The surface covered by this antibody Fv lay across several strands of an (S)-ureidoglycine aminohydrolase cupin domain-containing protein and extended onto the neighbouring loops and the end of the chain. It combined a patch of aromatic and aliphatic side chains with a number of acidic ones.

Target: MTTPNFLSVDTDSVEPEAGAPAPDRLISGDPKFRTWNVEERDGGLYAGIWESTPGKWRIVYDEWEFCHILSGVSVISEDGGEARTVRAGDSFVLRPGFKGSWEVLETTRKEYVIKL

Starting Fv: VH: EVQLLESGGGLVQPGGSLRLSCAASGFTFSSYGMSWVRQAPGKGLEWVSSISPGSVRIYYADSVKGRFTISRDNSKNTLYLQMNSLRAEDTAVYYCARHLYSEIVPLLGFDVWGQGTTVTVSS VL: QAVLTQPASLSASPGASASLTCTLRSGLNVGGFSIYWYQQKPGSPPQYLLRYQSDSNKQQGSGVPSRFSGSKDASANAGILLISGLQSEDEADYYCMILRPNSYVFGGGTKLTVL

Predicted complex (target, then binder):
């Protein structure tokens, strides 16, 4: 039984927002996004699930984001820095000011917590 | 060059209706959340309504809920505001505003504003 | 009780600095909010200046000079817009804004006069 102080994060409880990278950020492929934004709290706090099909695009982060990869394979590259492959079970943080690219090699689904 | 151009303002009696339009150009309209923000004469800014890129997330200020309907036509690069049951306190300049781009959270702050269209509600 | 409170007016001299405050009401903690700032000149729409959450979490609007900056005063529960090296064209109304669940809240605005 769901209580006022317990919220399940899943893809069944909300309708997903479809999306894609803005064309001026797209590097390759035709990635398609789905976002289940399950929780939103004061101060720009969000929790949910995001998914993208294969492709590569430029990312410029204004937000703090905790990521946990549920499935798929992606490569995250920072400008002037390392490329990192992430897979199911991996957790990481992208901080405000991160600039680089996200490449989806196999359809990737992640859980997130975002703070603006 | 990013541009937003509002139209459809005018003089209307209390209880009347009006439909505002905002034509967007110079960017991929379907990738951005959009909003209406109004400013009564000599007053501050007041957020009215927001709509996400795919129209899945739609929000209204309490002062307009049930009277105003935000919508968009991504094939025409146009944002709309249907205003019904208008009141004197709805008199304002209505600005079309674009949200900052976000891949995951579509409705952040506003980065581009139109010139506004004036709505006057009086008998 | 207003969610955001800004002083109605502020005056400062050319070349000086101005600090514009945006105070959150009791029950909200400024440390948890990004503060967005907008400038509006007479007869013109607002323009985005910047967002400030922290020194490591902030964004300057496109083409906005670096003499505009954000900060916070935690003891006053307030966001701060600092304008240094004031110029006559900085005379404008300034609004702060925060995100809330499913809504956006503006302060009442501050009219800055450069004398």
């Amino acid at each position: 039984m769901t209580t006022p102080n317990f919220l399940s994060v899943d893809t069944d409880s909300v309708e997903p927002e479809a999306g894609a990278p803005a064309p001026d950020r797209l590097i390759s492929g035709d990635p398609k996004f789905r976002t289940w934004n399950v929780e939103e709290r004061d101060g720009g706090l969000y929790a949910g699930i995001w998914e993208s099909t294969p492709g590569k695009w430029r990312i410029v982060y204004d937000e703090w984001e905790f990521c946990h990869i549920l499935s798929g394979v992606s490569v995250i590259s920072e400008d002037g820095g390392e490329a990192r492959t992430v897979r199911a079970g991996d957790s990481f943080v992208l901080r405000p000011g991160f600039k680089g690219s996200w490449e989806v090699l196999e359809t990737t689904r992640k859980e997130y917590v975002i703070k603006l | 060059e990013v541009q937003l151009l509002e139209s459809g303002g005018g003089l209307v009696q209390p209880g009347g209706s009006l439909r505002l339009s905002c034509a967007a150009s110079g960017f991929t309209f379907s990738s951005y959340g959009m909003s209406w923000v109004r400013q009564a004469p000599g007053k501050g800014l007041e957020w009215v309504s927001s709509i996400s890129p795919g129209s899945v997330r739609i929000y209204y200020a309490d002062s307009v809920k049930g009277r105003f309907t935000i919508s968009r036509d991504n094939s025409k690069n146009t944002l709309y505001l249907q205003m019904n049951s208008l009141r004197a306190e709805d008199t304002a300049v209505y600005y079309c505003a674009r949200h900052l781009y976000s891949e995951i959270v579509p409705l952040l702050g506003f980065d581009v504003w139109g010139q506004g269209t004036t709505v006057t509600v009086s008998s | 009780q207003a969610v955001l409170t800004q002083p109605a007016s502020l005056s400062a001299s050319p070349g000086a600095s101005a600090s514009l405050t945006c105070t959150l009401r009791s029950g909200l903690n400024v440390g948890g909010f990004s503060i967005y700032w907008y400038q509006q000149k007479p007869g013109s729409p607002p323009q985005y200046l910047l967002r400030y959450q922290s020194d490591s979490n902030k964004q300057q609007g496109s083409g906005v000079p670096s003499r505009f900056s954000g900060s916070k005063d935690a003891s006053a529960n307030a966001g701060i817009l600092l304008i240094s090296g004031l110029q006559s064209e900085d005379e404008a109304d300034y609004y702060c804004m925060i995100l809330r669940p499913n809504s956006y809240v503006f302060g009442g605005g501050t009219k800055l006069t450069v004398l």

Every structure and outcome here was a computed view of the interface, and none was measured at the bench. Numbering runs sequentially along each chain, without an antibody scheme. Binder residues are marked VH or VL, and unmarked residues belong to the target. Each mutant was built on, and compared with, the best design so far, which I call the incumbent.

## Mutant 1: VH 100

The change was L to K at position 100 of VH, in CDR-H3, where the leucine had no consistent contact with the target. With lysine present, the binder's hold was predicted to loosen, and the starting design remained the incumbent.

The lysine formed a salt bridge with D62, while VH P106 and the backbone of VH L107 reached Y46. These gains did not explain the result, although the cost of stripping water from the new charge may have outweighed them.

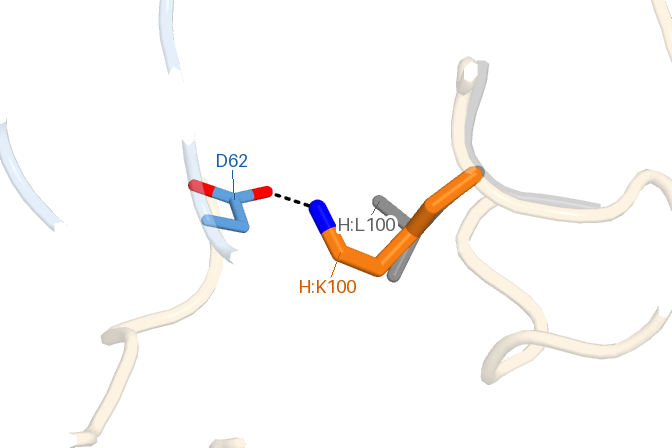
L to K at VH position 100 beside D62, with the old side chain in gray, the new one in orange and the target residue in blue. The close-ups each come from a single predicted structure, whose polar contacts are dashed; the text follows the consensus of the predictions, so the two can differ.

## Mutant 2: VH 54

Next came G to S at position 54 of VH, in CDR-H2. The glycine hydrogen bonded to E17 through its backbone. The serine variant was predicted to gain affinity and became the incumbent.

Serine kept the backbone bond and added a side-chain bond to the same glutamate, though VH V105 lost touch with I114. A small hydroxyl group suits a neighbouring carboxylate, which was the likely source of the benefit.

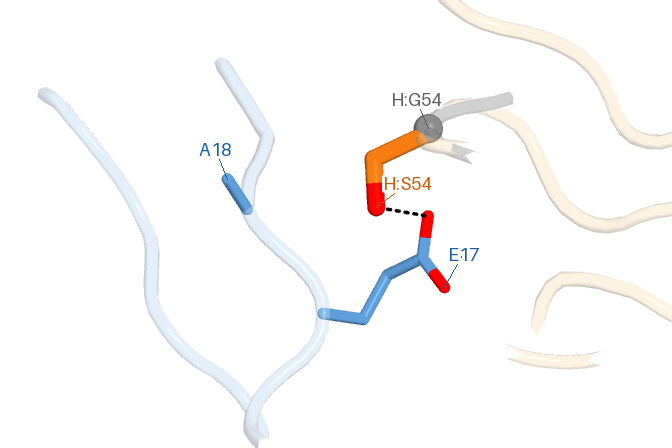
G to S at VH position 54, with target E17 and A18.

## Mutant 3: VH 28 and VH 53

This mutant combined T to W at position 28 of VH, in CDR-H1, with P to R at position 53 of VH, in CDR-H2. The threonine rested against P23, and the proline only grazed E17. The modelled interaction was essentially unaffected, and neither change was kept.

Tryptophan still lay against P23. Arginine, which has the backbone NH that proline lacks, made a backbone hydrogen bond to E17. Other VH contacts formed with E40, Y46 and I114, but VL S34 and VL Q53 no longer packed against L116, so gains and losses may have cancelled.

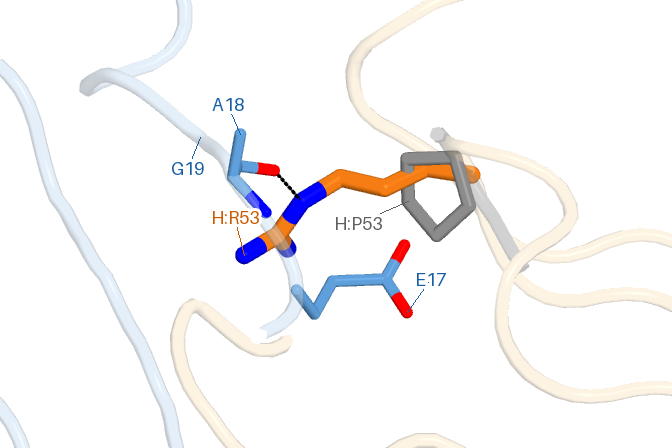
P to R at VH position 53, with target E17, A18 and G19.

## Mutant 4: VL 51

R to L at position 51 of VL replaced a framework arginine that hydrogen bonded to the backbone of D62. Under this change the computed interface became weaker, so the arginine stayed.

Leucine found no lasting partner. VL N57 picked up a bond to the D62 backbone, but VL S34 lost its contacts with L116. A long, positive hydrogen bond donor probably suited this acidic loop better than a shorter hydrocarbon.

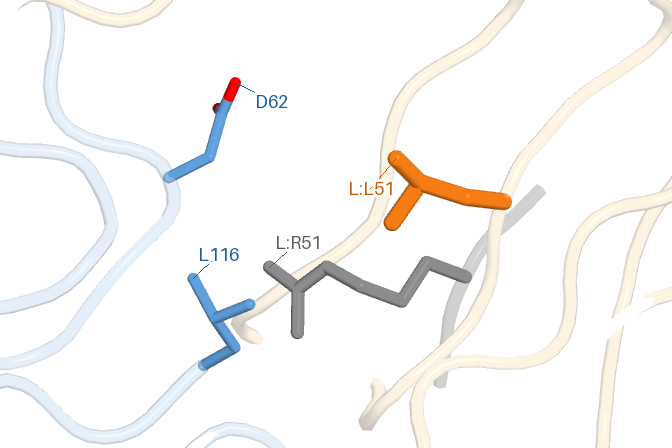
R to L at VL position 51, with target D62 and L116.

## Mutant 5: VL 100

In CDR-L3, the change was R to G at position 100 of VL, where the arginine formed a salt bridge with D42. With glycine there, the binder's grip was predicted to loosen greatly, and the incumbent stood.

Glycine made no stable contact, and the whole Fv shifted, separating VH V56 from P16 and VL P101 from R41. The salt bridge likely helped fix the binder's orientation, and glycine may also have made the loop more flexible.

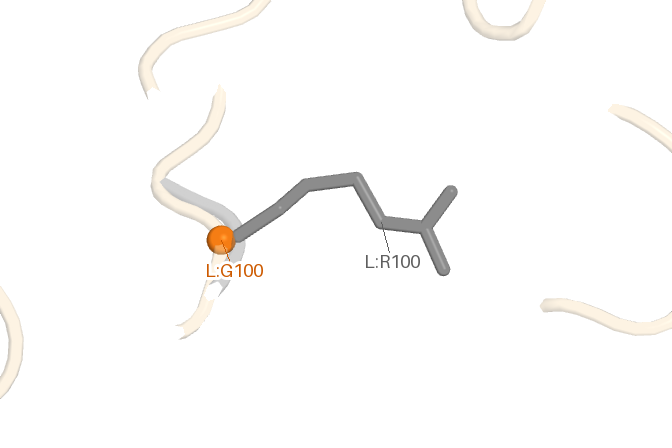
R to G at VL position 100, with the old binder laid onto the new pose and no target residue near enough to draw.

## Mutant 6: VH 104

I to G at position 104 of VH altered a CDR-H3 residue nestled against W50, Y112 and I114. The variant was expected to lose affinity and was not carried forward.

Glycine only brushed T35 and Y112. Its neighbours VH V105 and VH P106 gained contacts with I114 and Y46, but apparently could not make up for leaving the hydrophobic patch on these strands without a branched side chain to cover it.

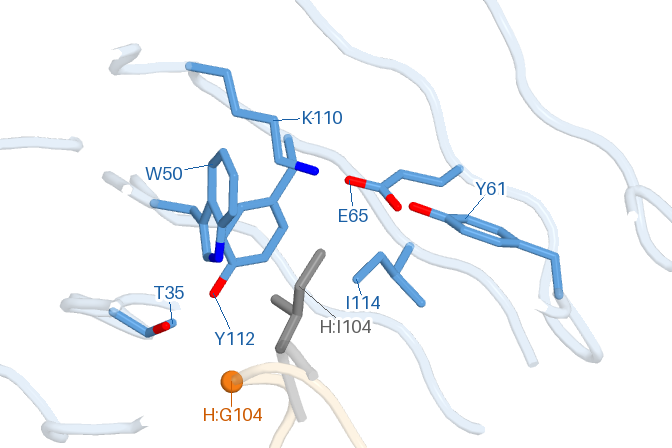
I to G at VH position 104, among target residues including T35, W50, Y112 and I114.

## Mutant 7: VL 33

Here the change was F to S at position 33 of VL, in CDR-L1. The phenylalanine lay against D42 and G43. The predicted interaction suffered badly, and phenylalanine was retained.

Serine scarcely reached G43, and contacts elsewhere were unchanged. Glycine leaves a loop's backbone open to a flat ring, so the loss of that snug cover was the likely cause.

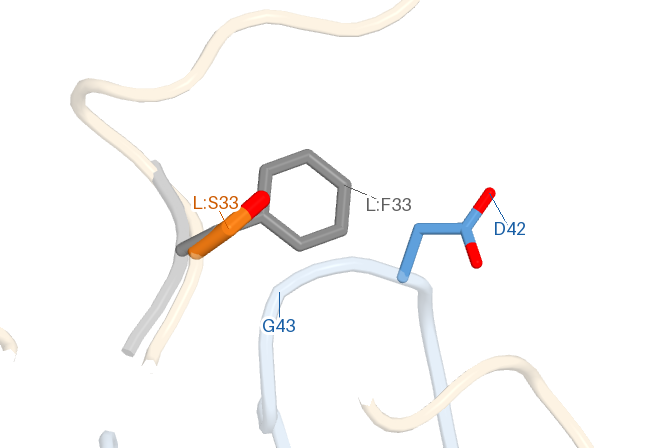
F to S at VL position 33, with target D42 and G43.

## Mutant 8: VL 53 and VL 102

Two changes came together: Q to I at position 53 of VL, in CDR-L2, and N to E at position 102 of VL, in CDR-L3. The glutamine leaned on L116, and in the incumbent the asparagine lightly touched E40. Under this pair the modelled interface became much weaker, and both were dropped.

Isoleucine made only glancing contact with K115 and L116, as did glutamate with E40. Hydrogen bonds from VH E103 to W57 and from VL S34 to the L116 backbone disappeared. Poorer packing at the target's terminus and repulsion between glutamates were both plausible, but neither change was tested alone.

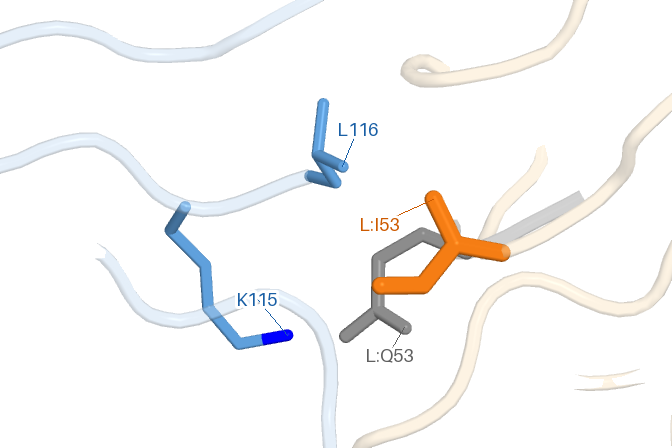
Q to I at VL position 53, with target K115 and L116.

## Mutant 9: VL 101

P to H at position 101 of VL replaced a CDR-L3 proline that sat against R41 and D42. With histidine in place, the binder's hold was predicted to slacken, so the incumbent was unchanged.

Histidine stayed against R41 and bonded to D42 through its backbone. VL L99 gained a backbone-to-backbone bond with G43, and VL R100 packed against D42. However, VH Y101 lost its packing against A22, as did VH L108 against Y46. Fitting the larger ring may have come at the expense of CDR-H3.

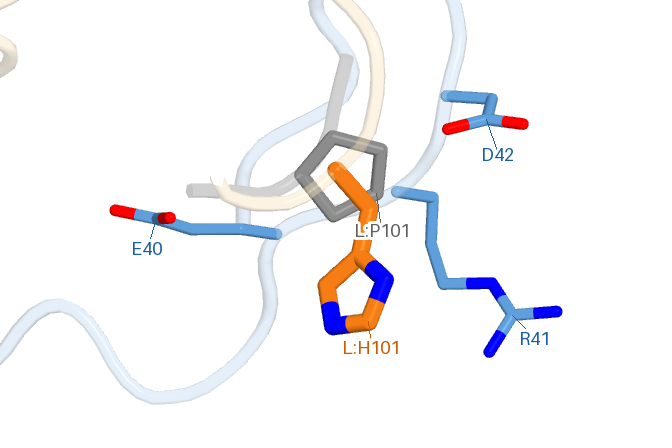
P to H at VL position 101, with target E40, R41 and D42.

## Mutant 10: VL 102

This time the change was N to Y at position 102 of VL, replacing the asparagine that skimmed E40. The variant was predicted to lose a great deal of affinity and was set aside.

Tyrosine packed against E40 and hydrogen bonded to it, but the Fv moved. VH T28 left P23, and both VH S52 and the backbone of VH S54 lost bonds to E17. The position may have had little room for a longer side chain, which would also fit the earlier mutant carrying glutamate.

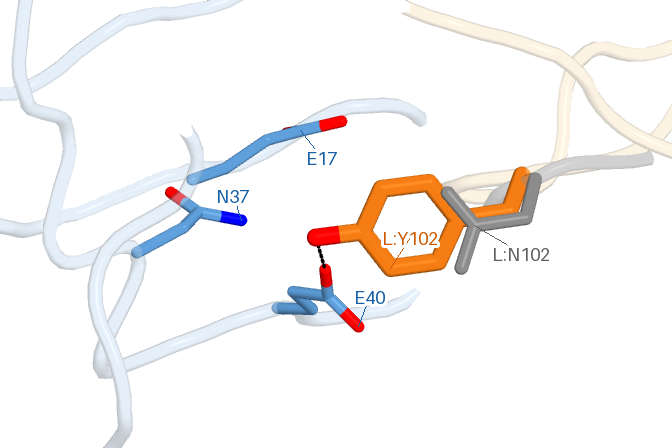
N to Y at VL position 102, with target E17, N37 and E40 and the old binder laid onto the new pose.

## Mutant 11: VH 101 and VL 99

Y to W at position 101 of VH was paired with L to N at position 99 of VL. The CDR-H3 tyrosine lay against A22 and R25 and bonded to the A22 backbone, while the CDR-L3 leucine made faint contact with D42, G43, Y46 and L116. The computed interaction suffered severely, and neither change was kept.

The Fv could not be placed reliably on the target, so no new contacts could be read. Tryptophan is bulkier than tyrosine and lacks its hydroxyl, and asparagine is far more polar than leucine. Either change, or both, could have been responsible.

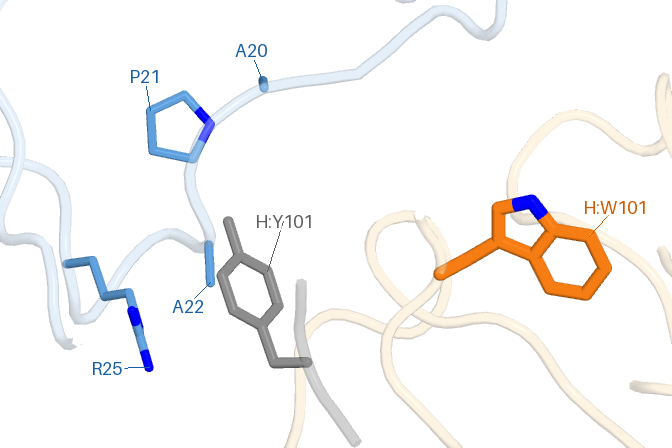
Y to W at VH position 101, with the variant laid onto the earlier design's pose beside target A20, P21, A22 and R25.

## Mutant 12: VH 53

P to L at position 53 of VH returned to the proline at the edge of E17. Under this change the predicted interface was neither clearly stronger nor weaker, and proline stayed.

Leucine packed against E17 and VH V105 regained I114, while some packing against Y46 and L116 was lost. Together with the arginine-containing mutant, this suggested a tolerant position where extra contact bought little.

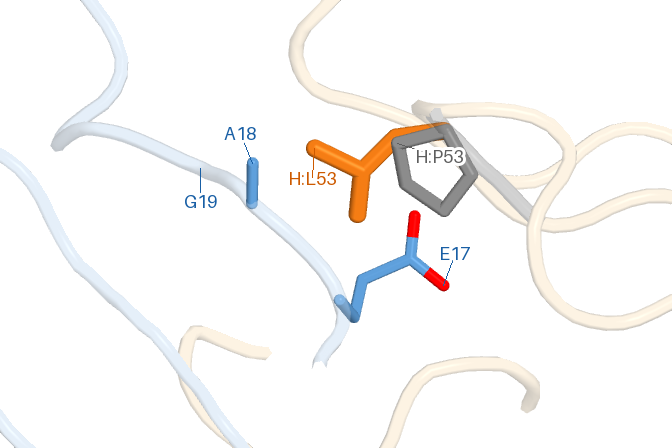
P to L at VH position 53, with target E17, A18 and G19.

## Mutant 13: VH 106

The change was P to Y at position 106 of VH, a CDR-H3 proline with no persistent target contact. With tyrosine present, the binder's hold was predicted to tighten. This became the incumbent, carrying VH S54 with it.

The ring settled against E17. In CDR-H2, VH S54 met A18 and VH R57 formed a salt bridge with E40, although VH L108 in CDR-H3 left Y46. Tyrosine probably filled space beside the E17 strand that proline could not reach.

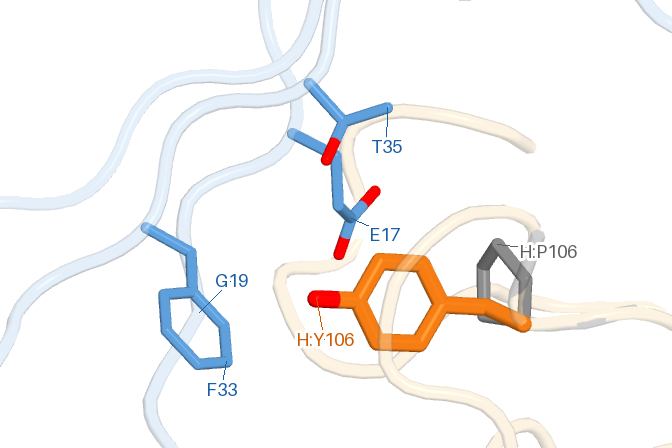
P to Y at VH position 106, with target E17, G19, F33 and T35.

## Mutant 14: VH 52 and VL 101

S to T at position 52 of VH came with P to T at position 101 of VL. The CDR-H2 serine hydrogen bonded to E17, and the proline rested on R41 and D42. The variant was predicted to gain affinity, and both changes entered the incumbent.

VH T52 kept the bond to E17 and added packing. VL T101 hydrogen bonded to both the side chain and the backbone of D42. The contacts of VL L99 with G43 and VL R100 with D42 seen in the histidine mutant returned, this time without costing VH Y101 its packing. A compact polar residue may have fitted better than histidine, but the credit could not be divided between the two threonines.

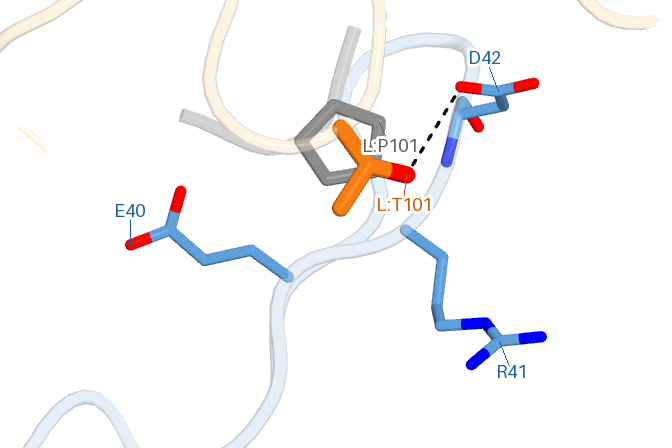
P to T at VL position 101, with target E40, R41 and D42.

## Mutant 15: VH 56

V to Y at position 56 of VH replaced a CDR-H2 valine lying along E15, P16 and E17. The modelled interaction suffered, and valine was retained.

Tyrosine covered the same residues and added a bond to the E15 backbone. However, VH T52 lost its packing against E17, and VH S54 lost its backbone bond to E17 and its bond to the A18 backbone. The larger ring likely nudged a well-fitted loop out of place.

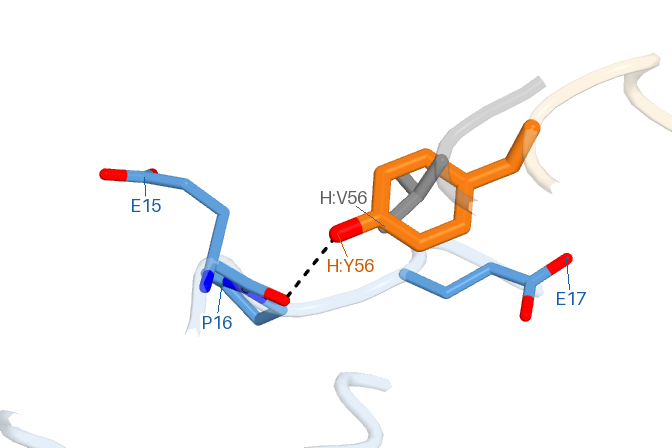
V to Y at VH position 56, with target E15, P16 and E17.

## The best design and what the predictions favored

Mutant 14 was the best overall, with a confidently modelled interface and much stronger predicted binding than the start. It carried S to T at position 52, G to S at position 54 and P to Y at position 106 in VH, plus P to T at position 101 in VL.

Final Fv: VH: EVQLLESGGGLVQPGGSLRLSCAASGFTFSSYGMSWVRQAPGKGLEWVSSITPSSVRIYYADSVKGRFTISRDNSKNTLYLQMNSLRAEDTAVYYCARHLYSEIVYLLGFDVWGQGTTVTVSS VL: QAVLTQPASLSASPGASASLTCTLRSGLNVGGFSIYWYQQKPGSPPQYLLRYQSDSNKQQGSGVPSRFSGSKDASANAGILLISGLQSEDEADYYCMILRTNSYVFGGGTKLTVL

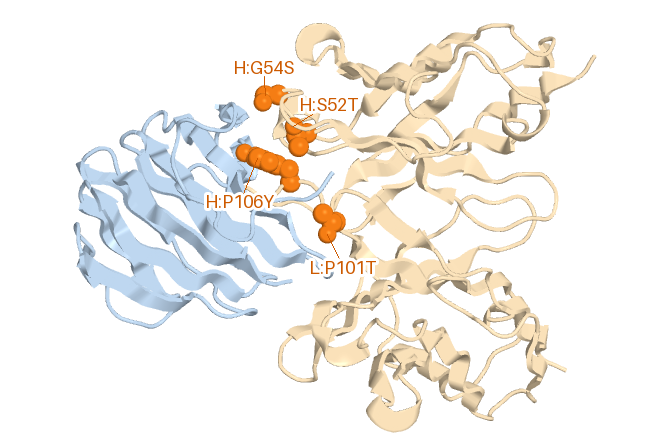
The whole final complex, with the target in pale blue, the binder in pale orange and side chains that differ from the start as orange spheres.

The predictions favored a binder that held two acidic sites and covered the hydrophobic patch. Around E17, that meant small hydroxyl side chains at VH 52 and VH 54, a compact valine at VH 56 and an aromatic ring at VH 106. Around D42 and G43, it meant phenylalanine at VL 33 and arginine at VL 100, with threonine at VL 101 supported only as part of a pair. The patch of W50, Y112 and I114 favored a branched hydrophobic residue at VH 104, and the D62 loop favored arginine at VL 51. Tyrosine at VH 101 looked worth preserving, though it was never changed alone, while VH 53 was tolerant.

The changes to avoid, by these predictions, were trimming those anchoring side chains, placing lysine at VH 100, and putting bulky rings at VH 56, VL 101 or VL 102. Each of those ring substitutions gained a local hydrogen bond while established contacts elsewhere were lost.